The target was an SCP domain-containing protein from Burkholderiales.

Target sequence: MLTRINALRASGASCGTSGNFPAVAPVVWNDKLTAASDGHALDMATKNYFSHDSQDGRSFSTRITNAGYTWAAAGENIAAGQQTVESVMNSWRNSAGHCANLMSANFVDVGVACRPAASASNTYSKYWVMDLGKSAR

Starting minibinder: MFAVLIRRPEDVEEGYRILEDMVKTGQAKDGNMAILIREDVPKSVYKELLRKYPGQVLQFKKENFAEVLRNIPPSFFKQ

The two are predicted to dock like this:
């Protein structure tokens, strides 16, 4: 995943209605952002919902803060149903808002998680979360 | 979705740079972001942000930051 994120960031991208982005610096894995991503992916997969907001009312920024990441900026991309890293990256790249998050020079850190559905009755078979951040010191 | 935090008066310049970049790139759209600003940041900054980003700005105090994060209205993040 990280190699594909940074390949896109190194090349620049056209993000549709969000405009064109030049090449930007790579992001690095962050364990706190990954923990926040994994917790939300698991929650969606267990409770069968798809939303940036947790069902208990927590925003993505609350989840990131609760994981111990102190941020000046934070962002989140979610997806559900894609079976591969390639498929989810293509979906995000081809979505203006998700592409703009991927290409933002303001993010330095990234965490990503994927969780399979807890039940065959779930709306989607897999749930993906990417949390992006810029540390506030 | 994204959020920007202006935690201290000295963070105002960085916060503005982040927001200006997001506007220039089309990331700063209605219903796609939250701006969190601490109460001791000058009121002129808070009022300017409210004018530019109506319905996207929350003010907080040091002692209530966690509560404000938990209660960001869903309207800030419509897709």
């Amino acid at each position: 995943m990280l190699t594909r994120i940074n390949a896109l960031r190194a090349s620049g991208a056209s993000c549709g209605t969000s405009g064109n982005f030049p090449a930007v610096a790579p992001v690095v894995w962050n364990d706190k952002l990954t923990a926040a991503s994994d917790g939300h992916a698991l929650d969606m997969a267990t409770k069968n919902y798809f939303s940036h907001d947790s069902q208990d009312g927590r925003s993505f920024s609350t989840r990131i803060t609760n994981a111990g990441y102190t941020w000046a900026a934070a962002g989140e991309n979610i997806a559900a149903g894609q079976q591969t890293v390639e498929s989810v990256m293509n979906s995000w790249r081809n979505s203006a808002g998700h592409c703009a998050n991927l290409m933002s020079a303001n993010f330095v850190d990234v965490g990503v998680a994927c969780r399979p559905a807890a039940s065959a009755s779930n709306t989607y078979s897999k749930y993906w979360v990417m949390d992006l951040g810029k540390s506030a010191r | 979705m994204f959020a920007v935090l202006i935690r201290r008066p000295e963070d105002v310049e960085e916060g503005y740079r982040i927001l200006e970049d997001m506007v220039k790139t089309g990331q700063a759209k209605d219903g796609n972001m939250a701006i969190l600003i601490r109460e001791d940041v000058p009121k002129s900054v808070y009022k300017e942000l409210l004018r530019k980003y109506p319905g996207q700005v929350l003010q907080f105090k040091k002692e209530n930051f966690a509560e404000v994060l938990r209660n960001i209205p869903p309207s800030f993040f419509k897709q």

All structures, and every verdict on whether a mutation strengthened or weakened binding, came from computation rather than measurement.

## Design 1: positions 4 and 5

Should the binder carry valine 4 to isoleucine and leucine 5 to valine, the prediction ran, its affinity would rise. Both sat in the binder's first strand, which paired with a target strand. Val4 had only grazed the target's Trp71, Ala72 and Ala73, whereas Ile4 rested against Ala73. Val5 kept leucine's contacts with Trp71 and Ala72, including the backbone hydrogen bond to Ala72, and the binder's Arg7 gained a bond to the Trp71 backbone. Both new side chains branch at the beta carbon, which suits strands, but neither could be credited alone. This became the working design.

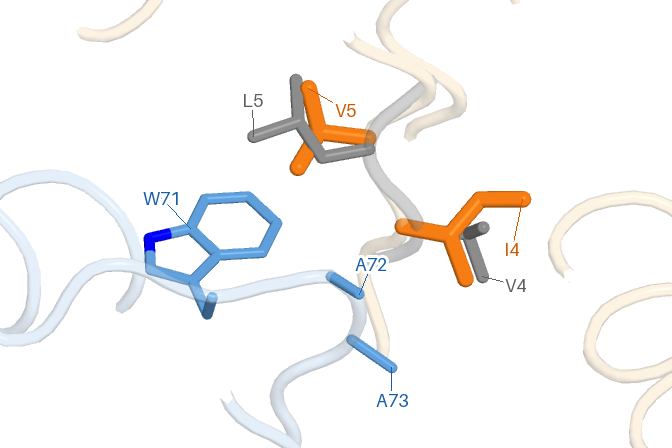
Valine 4 to isoleucine and leucine 5 to valine beside the target's Trp71, Ala72 and Ala73, with old side chains gray, new ones orange and target residues blue. These views use one predicted model apiece and draw its polar contacts as dashes; the text follows the consensus of the predictions, so the two can differ.

## Design 2: position 70

Next came arginine 70 to leucine, in the binder's third helix. Relative to the working design, predicted affinity was raised. Arginine had merely brushed the target's Gly57 and Thr62, while leucine settled against Thr62, and the binder's Ala3 gained contact with the target's Phe60. A compact nonpolar side chain probably covered threonine's methyl group better than a long, charged one. The mutation was kept.

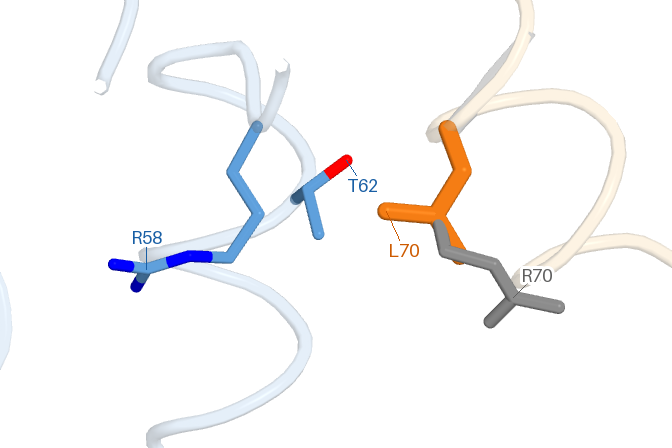
Arginine 70 to leucine, with the target's Arg58 and Thr62.

## Design 3: position 65

For phenylalanine 65 to tyrosine, the predicted call was sharply reduced binding. Phe65, also in the third helix, had lain against the target's Trp71. With tyrosine, the binder could not be placed reliably, so there were no new contacts to compare. The added hydroxyl may have been poorly accommodated in a tight, nonpolar spot. Phe65 stayed.

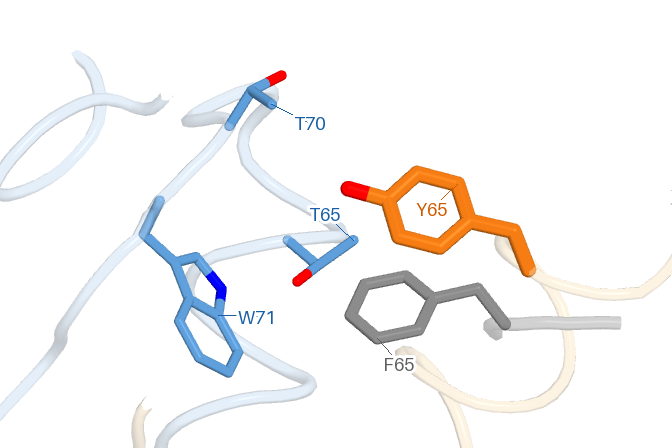
Phenylalanine 65 to tyrosine, with the target's Thr65, Thr70 and Trp71.

## Design 4: position 16

Once tyrosine 16 to leucine was made, the binder was expected to grip the target more tightly than the working design did. Neither side chain at this first-helix position made lasting contact with the target, although the binder's Leu36 gained contact with the target's Trp71. The benefit was presumably indirect, perhaps through the binder's own fold. Leu16 was carried forward.

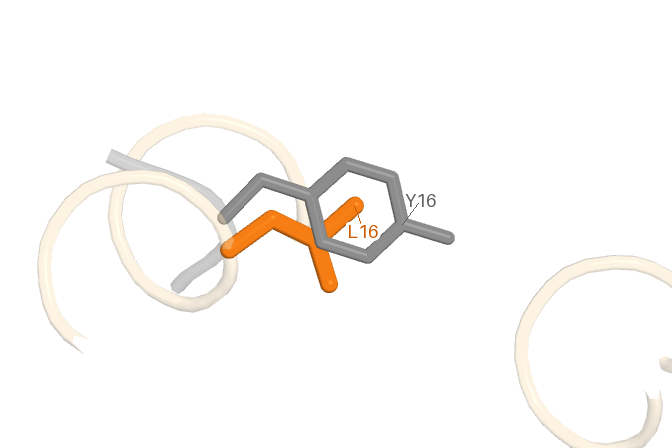
Tyrosine 16 to leucine, with no target residue near enough to be drawn.

## Design 5: position 21

With aspartate 21 to glutamate introduced, the design was predicted to be a much weaker binder. Both acids, on the first helix, hydrogen-bonded to the target's Asn106. Elsewhere, however, the binder's Phe65 lost the target's Trp71, and its Leu70 lost the target's Thr62. Keeping the bond with a longer side chain may have shifted the whole binder. Asp21 was retained.

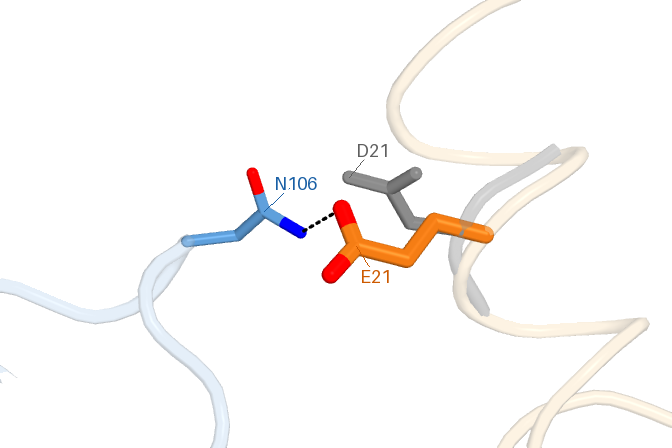
Aspartate 21 to glutamate, with the target's Asn106.

## Design 6: position 18

Were the binder to carry isoleucine 18 to tyrosine, its modelled affinity would fall steeply. Ile18, in the first helix, had nestled against the target's Asn106 and Lys134. Tyrosine kept both contacts and added a hydrogen bond to Asn106 involving the backbone. But the binder's Glu14 lost its salt bridge to Lys134, and its Asp21 lost the bond to Asn106. The larger, more polar side chain seemed to disturb its neighbors, and it was dropped.

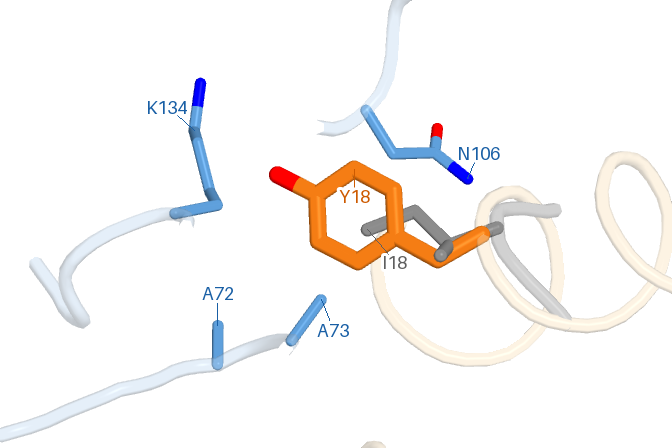
Isoleucine 18 to tyrosine, with the target's Ala72, Ala73, Asn106 and Lys134.

## Design 7: positions 3 and 70

Alanine 3 to lysine was paired with leucine 70 to alanine. Against the working design, computed affinity was greatly lowered, and no dependable binding arrangement emerged. Ala3 had fitted against the target's Phe60 and Trp71 while its backbone bonded to the target's Ala74, and Leu70 had covered the target's Thr62. Lysine plausibly crowded a charge between aromatic rings, while alanine shortened a useful side chain, but the effects could not be separated. Neither was kept.

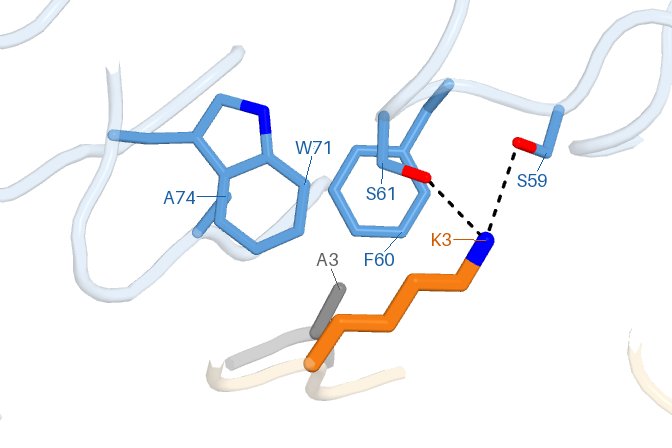
Alanine 3 to lysine, with the target's Ser59, Phe60, Ser61, Trp71 and Ala74.

## Design 8: position 18

On isoleucine 18 to threonine, the prediction was far poorer binding. Threonine still touched the target's Asn106 and replaced isoleucine's nonpolar contact with the target's Lys134 by a hydrogen bond. As with tyrosine, the binder's Asp21 let go of Asn106. Bulk alone therefore seemed an insufficient explanation, and added polarity a likelier one. Ile18 stayed.

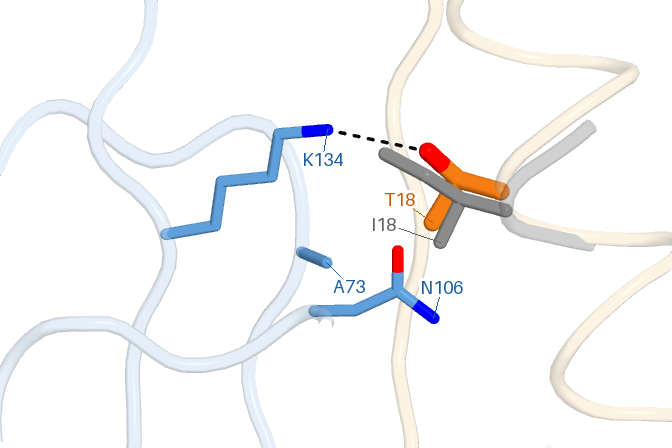
Isoleucine 18 to threonine, with the target's Ala73, Asn106 and Lys134.

## Design 9: position 27

After glutamine 27 to histidine, the binder was predicted to hold the target far more loosely. From a loop, Gln27 had touched the target's Ala100 and hydrogen-bonded to both its backbone and the target's Asn101. Histidine lay against both residues but bonded only to Asn101, and the binder's Ala3 lost the target's Phe60. A rigid ring may have fitted this target helix less well than a flexible amide. The mutation was rejected.

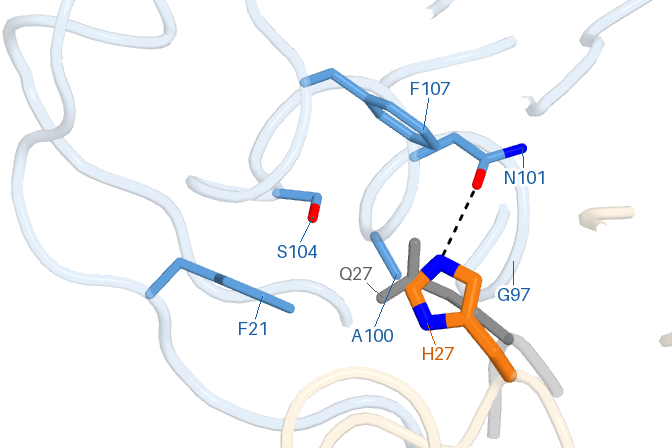
Glutamine 27 to histidine, with target residues including Phe21, Ala100 and Asn101.

## Design 10: position 5

Once valine 5 to methionine was introduced, the design became a much weaker binder in the model. Methionine preserved the contacts with the target's Trp71 and Ala72, including the backbone bond. However, the binder's Arg7 moved its hydrogen bond from the backbone of Trp71 to that of the target's Arg137, while the binder's Ala3 and Asp21 lost the target's Phe60 and Asn106, respectively. The long, unbranched side chain may have seated the strand differently. Val5 remained.

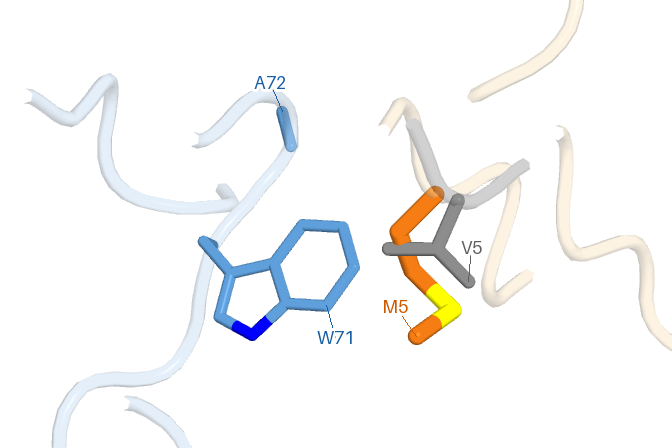
Valine 5 to methionine, with the target's Trp71 and Ala72.

## Design 11: positions 7 and 65

If the binder carried arginine 7 to asparagine and phenylalanine 65 to arginine, its affinity was expected to drop substantially. In the loop after the first strand, Asn7 lacked arginine's hydrogen bond to the backbone of the target's Trp71. Arg65 only skimmed that tryptophan, where phenylalanine had sat firmly, and the binder's Leu36 lost it too. Either mutation could have been responsible, though the result agreed with tyrosine's in suggesting that position 65 should be nonpolar. Both were discarded.

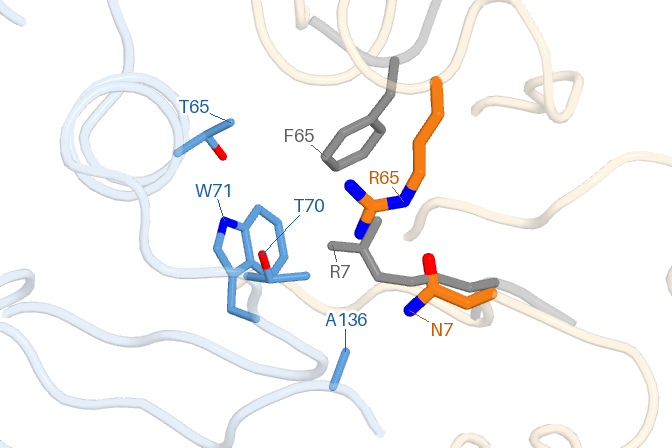
Arginine 7 to asparagine and phenylalanine 65 to arginine, with the target's Thr65, Thr70, Trp71 and Ala136.

## Design 12: position 2

The next mutation was phenylalanine 2 to valine, in the first strand. Compared with the working design, predicted affinity was higher. Both side chains made only glancing contacts, including with the target's Phe60, Gly75 and Phe107. Some contacts elsewhere disappeared, among them the bond from the binder's Gln27 to the target's Ala100 backbone. The contacts did not explain the gain, though valine's preference for strands may have helped. Val2 joined the working design.

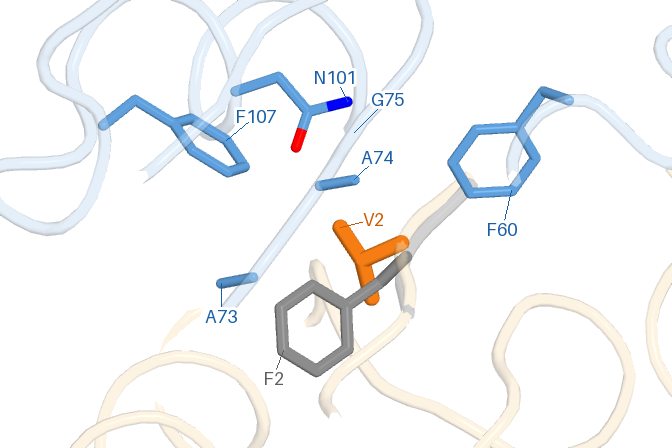
Phenylalanine 2 to valine, with target residues including Phe60, Gly75 and Phe107.

## Design 13: position 27

Glutamine 27 to histidine was tried on this updated working design, and the predicted call was greatly reduced binding. This time both side chains touched the target's Ala100 and bonded to its Asn101, while the binder's Phe77 lost the target's Ser59. Since the bond to the Ala100 backbone was already absent, its loss could not account for both histidine results. Shape remained a plausible cause, and Gln27 stayed.

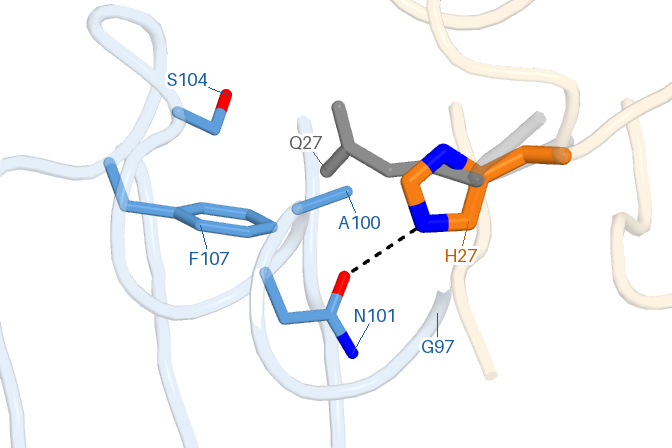
Glutamine 27 to histidine, with target residues including Ala100, Asn101 and Ser104.

## Design 14: position 4

Once isoleucine 4 to leucine was made, the modelled grip was much looser than the working design's. Both isomers only grazed the target's Trp71, Ala72 and Ala73 here. Farther away, the binder's Arg17, Phe65 and Leu69 lost the target's Asn106, Trp71 and Ser61, respectively, despite new contacts elsewhere. Leucine lacks the beta branching of valine and isoleucine, so it may have supported the strand less well. Ile4 was retained.

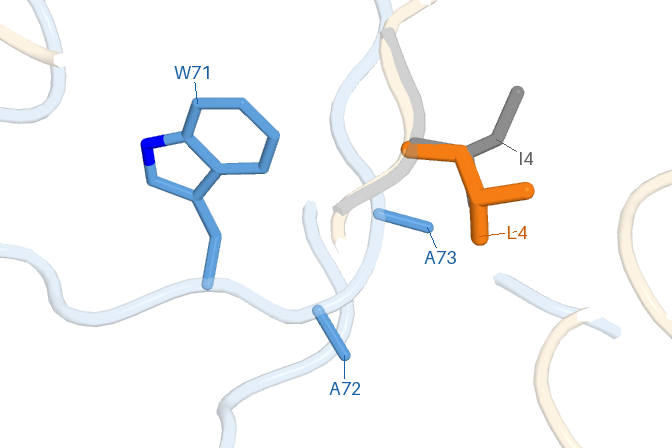
Isoleucine 4 to leucine, with the target's Trp71, Ala72 and Ala73.

## Design 15: position 77

With phenylalanine 77 to tryptophan, the design was predicted to become a weaker binder. In the loop near the binder's C-terminus, both rings lay against the target's Ser59 and Phe60, and the binder's Gln27 gained a hydrogen bond to the target's Ser104. The larger ring found no new partner, but the contacts gave no clear reason for the decline. Phe77 was kept.

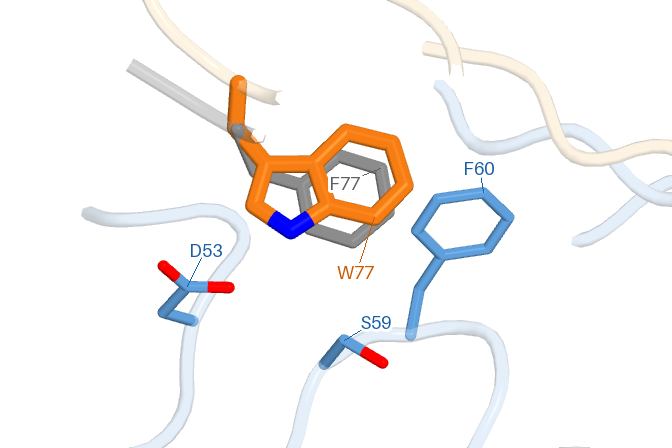
Phenylalanine 77 to tryptophan, with the target's Asp53, Ser59 and Phe60.

## Design 16: position 18

Should the binder carry isoleucine 18 to serine, the computation indicated, its affinity would fall sharply. Serine traded isoleucine's close fit against the target's Asn106 for hydrogen bonds to Asn106 and the target's Lys134. Meanwhile, the binder's Arg17 and Asp21 both lost their bonds to Asn106. Every hydroxyl-bearing replacement had now cost the Asp21 bond, suggesting that nonpolar isoleucine held its polar neighbors in register. Serine was not adopted.

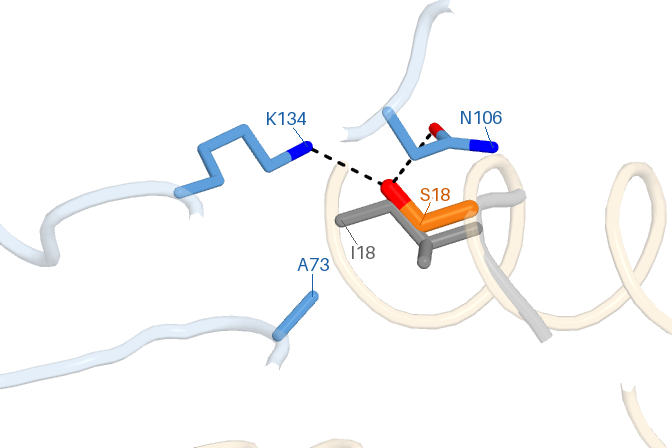
Isoleucine 18 to serine, with the target's Ala73, Asn106 and Lys134.

## Design 17: positions 14 and 69

Glutamate 14 to glutamine was combined with leucine 69 to isoleucine. Relative to the working design, predicted affinity was much lower. Neutral Gln14, in the first helix, gave up the salt bridge to the target's Lys134. In the third helix, Ile69 kept the target's Thr65 and the backbone bond to its Thr62, but lost leucine's contacts with the target's Ser61 and Trp71. Lost charge pairing or altered branching could each have mattered, and neither mutation was kept.

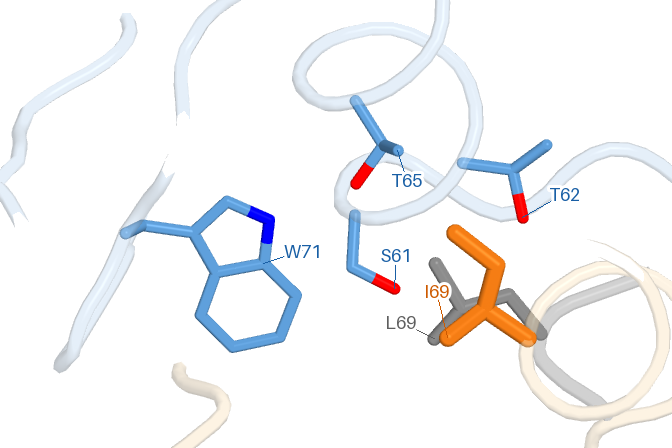
Leucine 69 to isoleucine, with the target's Ser61, Thr62, Thr65 and Trp71.

## What the predictions favored

Design 12 was the best overall, predicted to bind far better than the starting design. It carried Val2, Ile4, Val5, Leu16 and Leu70.

Final sequence: MVAIVIRRPEDVEEGLRILEDMVKTGQAKDGNMAILIREDVPKSVYKELLRKYPGQVLQFKKENFAEVLLNIPPSFFKQ

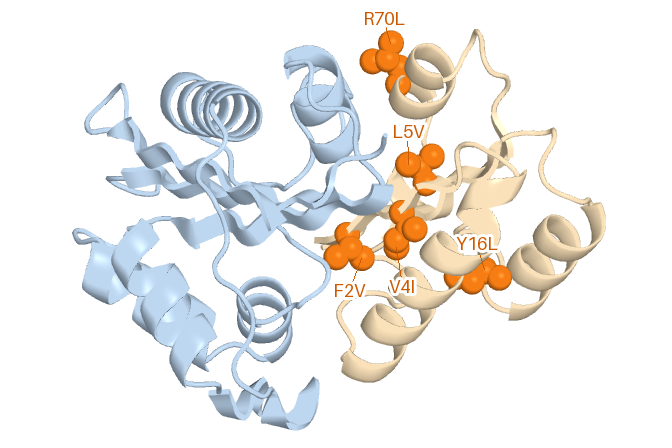
The whole final complex, with the target pale blue, the binder pale orange and side chains that differ from the start as orange spheres.

The predictions favored a binder whose first strand paired through the backbones of Met1, Ala3 and Val5 with the target's Glu76, Ala74 and Ala72. Beta-branched side chains suited binder positions 2, 4 and 5, with small Ala3 facing the target's Phe60 and Trp71. The binder's nonpolar Phe65 and Leu69 also covered Trp71, its Leu70 met the target's Thr62, and its Phe77 met Phe60. Away from the interface, leucine was preferred to tyrosine at binder position 16.

On the polar side, the favored binder kept nonpolar Ile18 beside the target's Asn106, with Arg17 and short, acidic Asp21 bonding to that residue. Its Glu14 paired with the target's Lys134, its Gln27 with the target's Asn101, and its Arg7 with the Trp71 backbone.

The predictions argued against hydroxyl-bearing side chains at binder positions 18 and 65, longer or larger ones at 5, 21 and 77, leucine at 4 and histidine at 27. An added hydrogen bond was no sure route to higher predicted affinity, especially when it displaced bonds that neighboring residues already made.